# Variants of a nanobody against a bacterial Ig-like domain from Magnetococcus

The target was a bacterial Ig-like domain-containing protein from Magnetococcus; the sequence used may be one domain of it. The binder was a nanobody, a single antibody domain that reaches its target mainly through three loops, CDR1 to CDR3. Nothing was measured in a laboratory: the structures were computed, and each effect was called from the interface score of a structure prediction model. Whether any design really binds is unknown.

Target sequence: MSNCIDGTLGVNFTKRASRPDFQLGHTVRGNENTLWIYVLAAEAVATGSCTVNTTTYALTDAAGNHTAEAAFAAGEYGWVKQSAGLTV

Starting nanobody sequence: QVQLQESGGGLVQAGGSLRLSCAKSGRSSEILSMGWFRQAPGKEREFVAAITWSTGKPNYADSVKGRFTILRDKGMNTAYLQMNSLEPEDTAVYYCAAVVVDYDTGRAYKFWGQGTQVTVSS

Co-folded model of the target and the binder:
Amino acid sequence: MSNCIDGTLGVNFTKRASRPDFQLGHTVRGNENTLWIYVLAAEAVATGSCTVNTTTYALTDAAGNHTAEAAFAAGEYGWVKQSAGLTV
Amino acid sequence: QVQLQESGGGLVQAGGSLRLSCAKSGRSSEILSMGWFRQAPGKEREFVAAITWSTGKPNYADSVKGRFTILRDKGMNTAYLQMNSLEPEDTAVYYCAAVVVDYDTGRAYKFWGQGTQVTVSS
Repeated sequence: MSNCIDGTLGVNFTKRASRPDFQLGHTVRGNENTLWIYVLAAEAVATGSCTVNTTTYALTDAAGNHTAEAAFAAGEYGWVKQSAGLTV
Repeated sequence: QVQLQESGGGLVQAGGSLRLSCAKSGRSSEILSMGWFRQAPGKEREFVAAITWSTGKPNYADSVKGRFTILRDKGMNTAYLQMNSLEPEDTAVYYCAAVVVDYDTGRAYKFWGQGTQVTVSS
């Protein structure tokens, strides 16, 4: 059976975990056609603008094309929202 | 394969100090950060401290700020956690973690040490 998740059900986009709940680079749609990607923080990342390395899926605090809606400690896994510009 | 060698735990009285160390060895890979998580019985593993490898910038959980200090030695691929003013609530298994780039896959990975027991008695 498919592991497809409706954007507002089954996924807590602010959860941070010490072990991965999903594969790095996994992408899901959220409410209002938002797109979220699963990453591993290489350093502490504050809420707000952040950068995903699209080869490694490491997350850094540098301003970039994604938004962290909850902070990460270094070594935590979680979701970040892709900035405007829907990818399908 | 990456291996993390931990040392420095043990039993200490409240108010005392311990220093943990964690050395990365094994397959060549780029270290992005190293740090510690800890796990008390019946609780989830929680972040303690980490250091960004390239800059040496530390980051701490609120519960340990001002008491713990994390340092790194890039030449030895080793991180150190100096734990001062220890409290009974700091009792846990401390797990070293390293976030690295795996050169074979090009992806970030986190590796865990086997853990070191820290016990703080009153």

Numbering runs sequentially along each chain, not by an antibody scheme. The target site combined strand residues (Leu40, Ala41, Tyr57, Ala58, Gly75, Glu76, Tyr77) with loop residues, among them Ser18, Arg19, Ala42, Glu43, Ala44, Thr55, Thr56, Ala73 and Ala74. Many of these are small, which leaves backbone within reach of a binder's polar side chains. In the starting model, CDR1 and CDR2 of the nanobody lay over target Ala42 to Ala44, and CDR3 ran along target Leu40, Thr56, Tyr57 and Gly75. Each variant below was built from the best design so far.

## 1. Gly106Asn + Arg107Phe

This CDR3 variant scored far below the starting design in the prediction, so the start was kept. Binder Gly106 had made only slight contact with target Thr55 and Thr56, while Arg107 packed against target Tyr57. The variant had no reliable predicted placement, so its new contacts cannot be read. One inference is that position 106 suits glycine because it has no side chain.

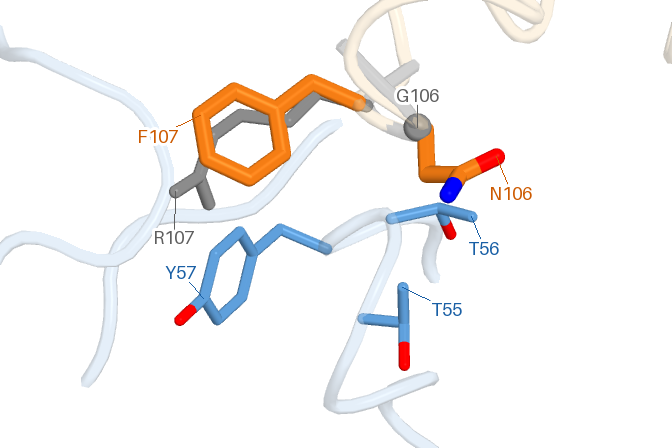
Close-up of Arg107Phe and Gly106Asn near target Thr55, Thr56 and Tyr57, with the old side chains gray, the new ones orange and the target residues blue. These views use one predicted model apiece and draw its polar contacts as dashes; the text follows the consensus of the predictions, so the two can differ.

## 2. Leu32Arg + Asn59Arg

Predicted affinity fell sharply, and the starting design stayed in place. Leu32, in CDR1, had rested on target Ala42, and Asn59, in CDR2, on target Ala44. Neither arginine could be positioned with confidence. Two large, charged side chains probably suit these small, apolar alanines poorly, though the pair was not tested separately.

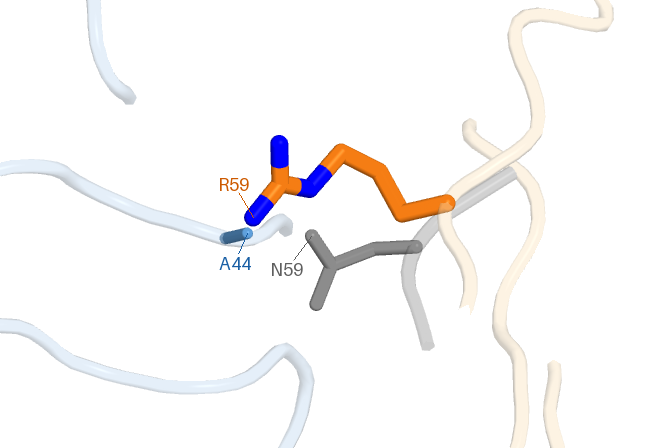
Close-up of Asn59Arg near target Ala44.

## 3. Ala50Gly + Val99Pro

The variant came out far behind the start in the prediction and was not carried forward. CDR2 Ala50 had only grazed target Ala74, whereas CDR3 Val99 packed on target Leu40. The model gave no trustworthy pose for the replacements. Proline restricts the backbone, which may have disturbed CDR3, but the contacts cannot confirm this.

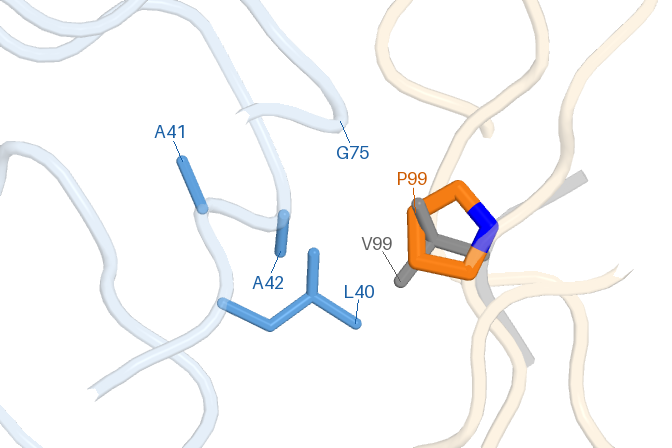
Close-up of Val99Pro near target Leu40, Ala41, Ala42 and Gly75.

## 4. Leu32Val + Lys110Leu

This pair was predicted to be strongly harmful, leaving the starting design as the best. Leu32 had packed on target Ala42. Lys110, in CDR3, had used its side chain to hydrogen-bond to the backbone of target Ser18 and Gly75, while also packing on Gly75 and Tyr77. The variant's own interface was too uncertain to read. Leucine cannot form such hydrogen bonds, a likely part of the loss.

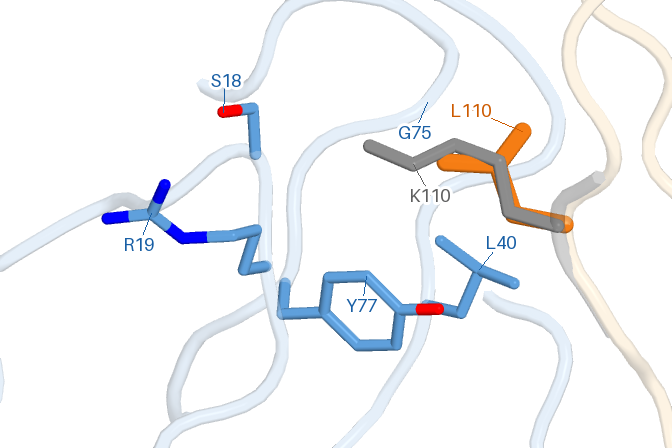
Close-up of Lys110Leu near target Ser18, Arg19, Leu40, Gly75 and Tyr77.

## 5. Thr55Lys + Val101Ile

The variant came out ahead of the start in the prediction and became the best design so far, so both mutations were carried forward. Binder position 55, in CDR2, had no steady target contact before or after. In CDR3, Ile101 packed on target Thr56 just as Val101 had. The slightly larger apolar side chain may cover Thr56 better, but the listed contacts do not show which mutation helped.

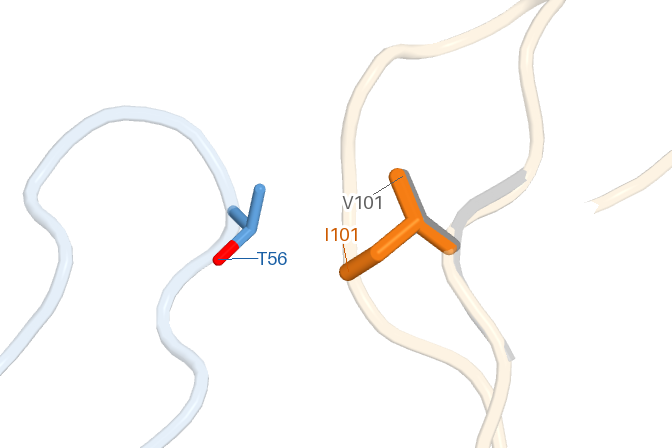
Close-up of Val101Ile near target Thr56.

## 6. Thr52Tyr + Lys110Arg

Predicted affinity fell, and the best design so far was unchanged. In CDR2, Tyr52 kept the packing on target Glu43 and added Ala42. Arg110 kept the side-chain hydrogen bonds to the backbone of target Ser18 and Gly75, and its packing moved from Gly75 and Tyr77 to Leu40 and Tyr77. Since contacts were largely kept or exchanged, they do not explain the drop.

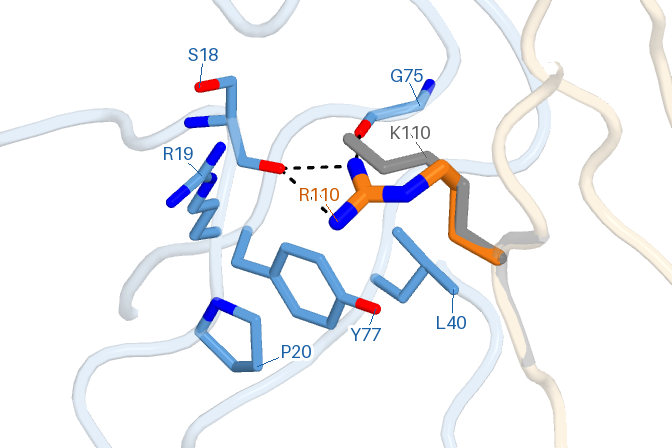
Close-up of Lys110Arg near target Ser18, Arg19, Pro20, Leu40, Gly75 and Tyr77.

## 7. Leu32Tyr + Thr52Ser + Lys110Gln

This variant scored below the best design so far and was set aside. Tyr32 still packed on target Ala42, and Gln110 still hydrogen-bonded to the backbone of target Ser18 and Gly75. However, Ser52 lost the steady contact with target Glu43, and Gln110 no longer packed on Tyr77. The smaller side chains at 52 and 110 probably covered less of the target, although the three effects cannot be separated.

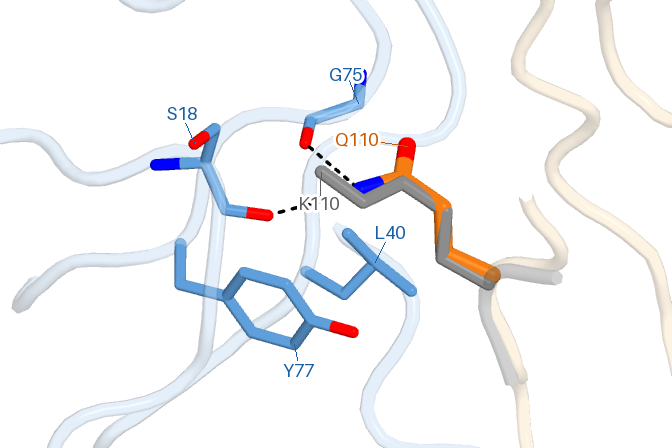
Close-up of Lys110Gln near target Ser18, Leu40, Gly75 and Tyr77.

## 8. Asn59Arg + Gly106Pro + Arg107Lys

The combination was expected to hurt badly, and the best design so far stood. Asn59 had packed on target Ala44; Gly106 and Arg107 had made light contacts around target Thr55 and Thr56, with Arg107 also near Gln23 and Tyr57. No dependable pose emerged for the variant. Lysine keeps arginine's positive charge, so a change of charge at 107 cannot be the reason here.

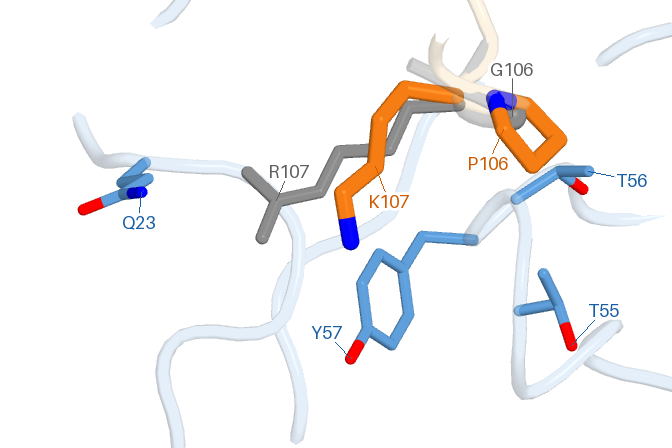
Close-up of Arg107Lys and Gly106Pro near target Gln23, Thr55, Thr56 and Tyr57.

## 9. Ser28Thr + Ser33Asn + Tyr109Ala

Predicted affinity rose, and all three mutations were carried into a new best design. In CDR1, the Ser33 side chain had hydrogen-bonded to the backbone of target Ala42; Asn33 did so with both Ala41 and Ala42. Position 28 had no steady contact in either version, and position 109, in CDR3, only brushed target Leu40 in both. Lys110 lost its packing on Gly75. The longer polar side chain at 33 is a plausible source of the gain, but it was not tested alone.

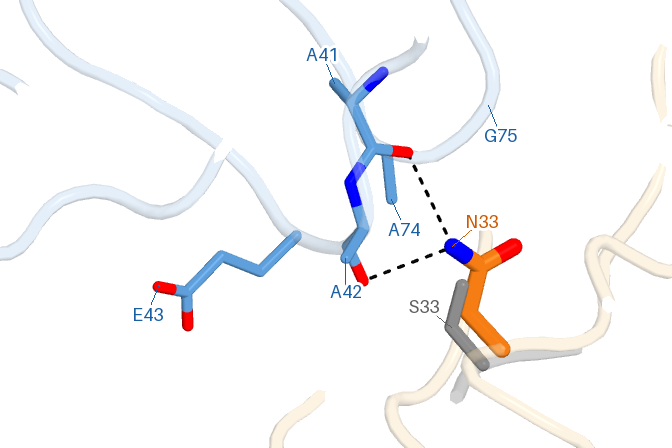
Close-up of Ser33Asn near target Ala41, Ala42, Glu43, Ala74 and Gly75.

## 10. Arg107Gln + Ala109Phe

The variant fell far behind the best design so far in the prediction and was dropped. Arg107 had packed on target Tyr57, and Ala109 lightly touched target Leu40. The replacements had no settled predicted position. The cause stays open: glutamine removes a charge at 107, while another large aromatic, tyrosine, had occupied 109 in earlier designs.

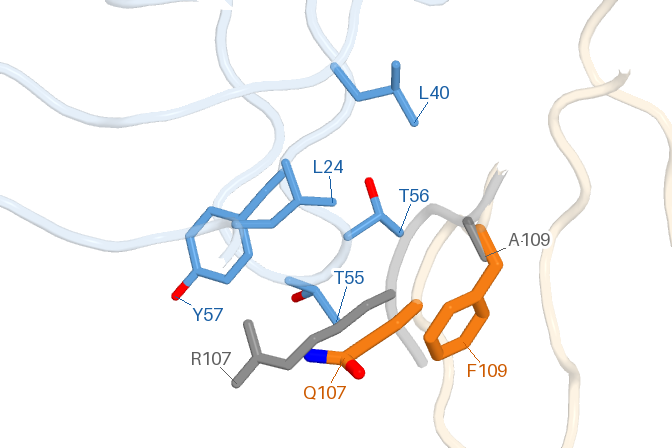
Close-up of Arg107Gln and Ala109Phe, laid onto the earlier design's pose, near target Leu24, Leu40, Thr55, Thr56 and Tyr57.

## 11. Leu32Ile + Asn33Phe + Asn59Val

A large predicted loss followed, so the best design so far remained. Leu32 had packed on target Ala42. The Asn33 side chain had hydrogen-bonded to the backbone of Ala41 and Ala42, and that of Asn59 to the backbone of Ala74, with packing on Ala44. The new interface was not modelled with confidence. Phenylalanine and valine side chains cannot make these hydrogen bonds, which probably contributed.

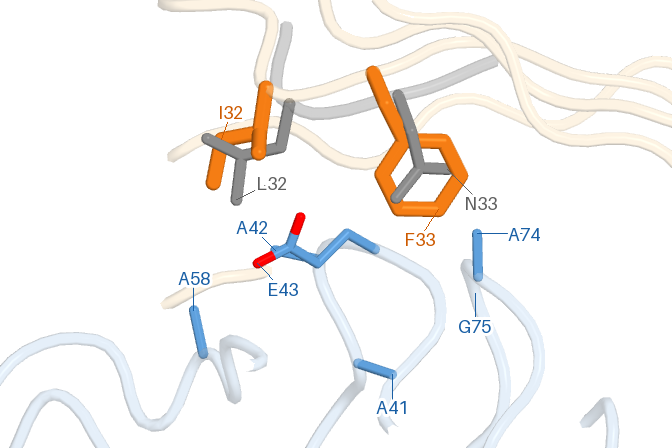
Close-up of Asn33Phe and Leu32Ile near target Ala41, Ala42, Glu43, Ala58, Ala74 and Gly75.

## 12. Thr52Val + Asn59Lys + Val99Ile

This variant scored far below the best design so far and was not kept, though its contacts could be read. Ile99 extended its packing from target Leu40 to Ala42, Ala74 and Gly75, and Lys110 regained packing on Gly75. Against that, Val52 only skimmed target Glu43, Lys59 lost the hydrogen bond to Ala74, Asn33 lost the one to Ala41, and Phe37 no longer packed on Ser18. The lost polar contacts may have outweighed the added apolar packing.

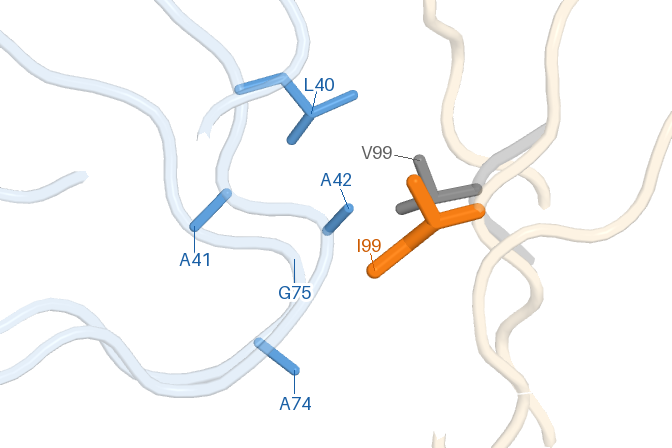
Close-up of Val99Ile near target Leu40, Ala41, Ala42, Ala74 and Gly75.

## 13. Asn33Ile + Ala109Gly

The pair was predicted to be severely harmful, and the best design so far held. Asn33 had hydrogen-bonded to the backbone of target Ala41 and Ala42; Ala109 had only touched Leu40 lightly. The variant could not be placed reliably. Isoleucine has no polar group to replace asparagine's hydrogen bonds, a likely factor given how little contact position 109 made.

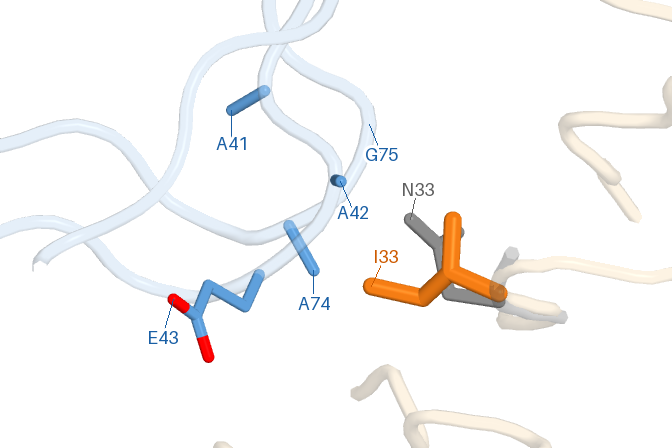
Close-up of Asn33Ile, laid onto the earlier design's pose, near target Ala41, Ala42, Glu43, Ala74 and Gly75.

## 14. Asn59Tyr + Arg107Thr + Ala108Val

Predicted affinity fell, and none of the three was retained. Packing broadened: Tyr59 reached target Glu43 and Ala44, Thr107 reached Thr56 and Tyr57, and Val108 added Thr56 to Leu40 and Ala58 while keeping its backbone-to-backbone hydrogen bond with Thr56. Yet the side-chain hydrogen bonds from position 59 to Ala74 and from Asn33 to Ala41 disappeared, as did Thr52's packing on Glu43. Those losses may account for the result.

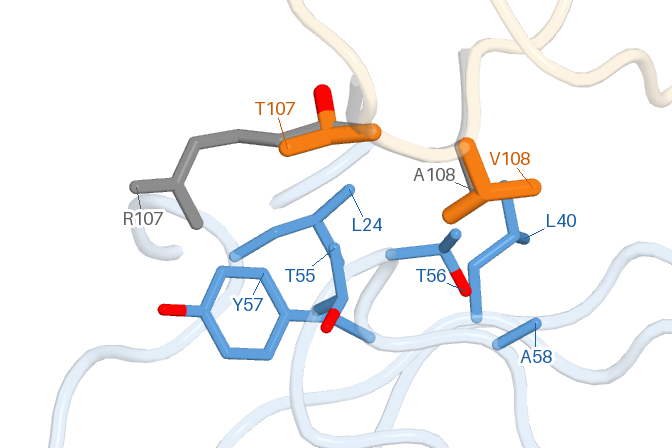
Close-up of Ala108Val and Arg107Thr near target Leu24, Leu40, Thr55, Thr56, Tyr57 and Ala58.

## 15. Asn33Lys + Thr52Glu + Lys110Leu

The variant came out far behind in the prediction, and the best design so far was unchanged. It replaced Asn33 and Lys110, both hydrogen-bonded to target backbone, and Thr52, which packed on target Glu43. No firm pose was available to show what took their place. Glu52 would bring a negative charge towards Glu43, where repulsion is likely.

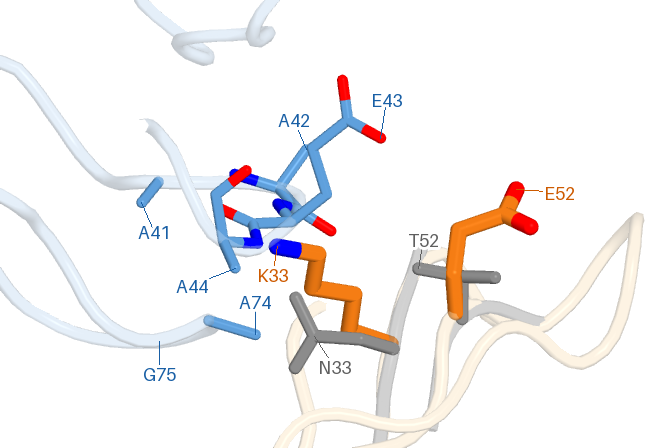
Close-up of Asn33Lys and Thr52Glu, laid onto the earlier design's pose, near target Ala41, Ala42, Glu43, Ala44, Ala74 and Gly75.

## 16. Asn33Asp + Lys110Leu

Again the prediction showed a large loss, and the variant was rejected. Aspartate is close to asparagine in size but carries a negative charge; leucine removes the lysine that had bonded to the backbone of target Ser18 and Gly75. The modelled position was too doubtful to compare contacts. Losing the hydrogen-bonding side chain at 110 is a likely contributor, but Asp33 may also have hurt.

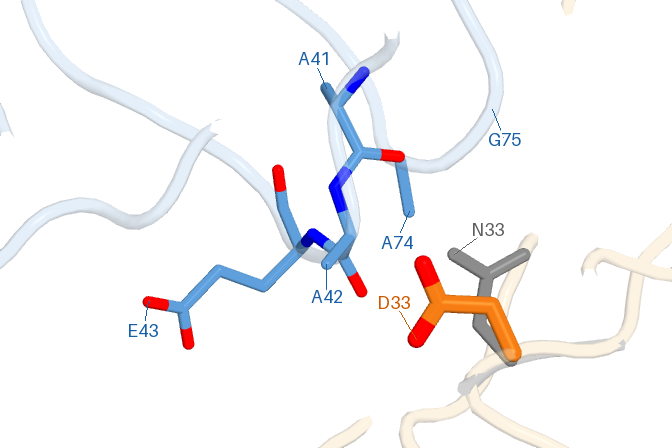
Close-up of Asn33Asp, laid onto the earlier design's pose, near target Ala41, Ala42, Glu43, Ala74 and Gly75.

## 17. Leu32Gly + Gly106Asp + Arg107Ser

This variant was expected to hurt greatly and did not displace the best design so far. Leu32 had packed on target Ala42, Arg107 on Tyr57, and Gly106 had lightly touched Thr55 and Thr56. The replacements lacked a confident placement. Glycine has no side chain with which to cover Ala42, which may explain part of the loss.

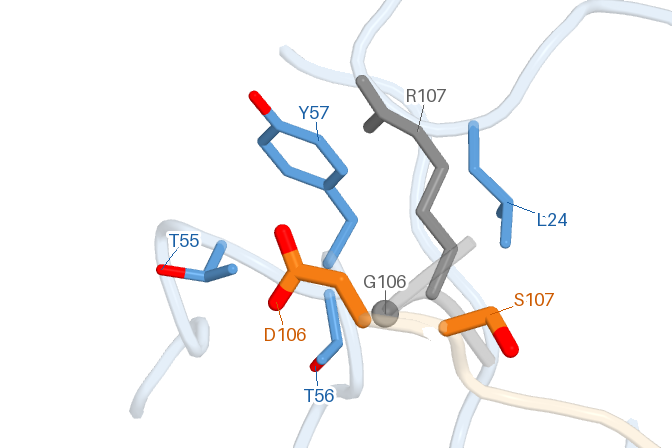
Close-up of Arg107Ser and Gly106Asp near target Leu24, Thr55, Thr56 and Tyr57.

## The final design

The overall best was the variant from section 9, which carried Ser28Thr, Ser33Asn, Thr55Lys, Val101Ile and Tyr109Ala. It scored far above the starting design in the prediction, and its modelled interface was moderately confident.

Final nanobody sequence: QVQLQESGGGLVQAGGSLRLSCAKSGRTSEILNMGWFRQAPGKEREFVAAITWSKGKPNYADSVKGRFTILRDKGMNTAYLQMNSLEPEDTAVYYCAAVVIDYDTGRAAKFWGQGTQVTVSS

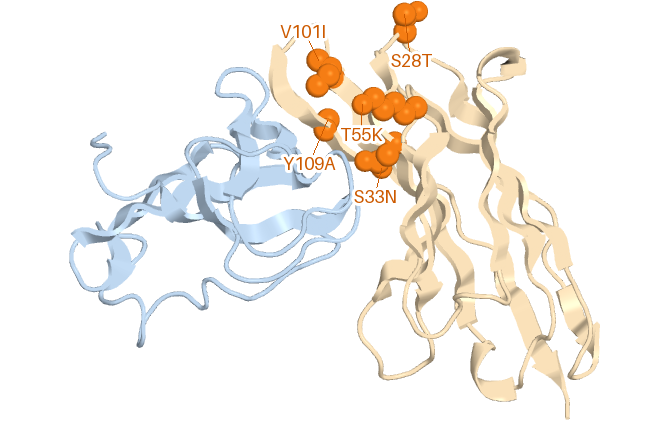
The whole final complex, with the target pale blue, the binder pale orange and the side chains that differ from the start shown as orange spheres.

## What this target wants from a binder

The predictions favor polar side chains that hydrogen-bond to the target's exposed backbone. Asn33 served Ala41 and Ala42, Asn59 served Ala74, and Lys110 served Ser18 and Gly75. Phenylalanine, isoleucine, lysine and aspartate at 33 all came with large predicted losses, as did leucine at 110 each time. Arginine and glutamine at 110 kept the hydrogen bonds but still sat in lower-scoring variants, so lysine remains the favored choice.

Between these anchors, the predictions favor modest apolar side chains: Leu32 on Ala42, Val99 on Leu40 and Ile101 on Thr56. Wider packing was not enough by itself, as Ile99 showed. Thr52 suited the contact with Glu43 better than any variant containing a replacement, and a negative charge there looks unwise. Gly106 and Arg107 are also best kept, although the reason for arginine is unclear, since even lysine came with a large loss. Framework residues Phe37, Phe47 and Trp112 added packing on Ser18, Ala73 and Arg19 and were never varied.

Every variant combined mutations, so these preferences belong to positions seen in company, not to effects proved one at a time.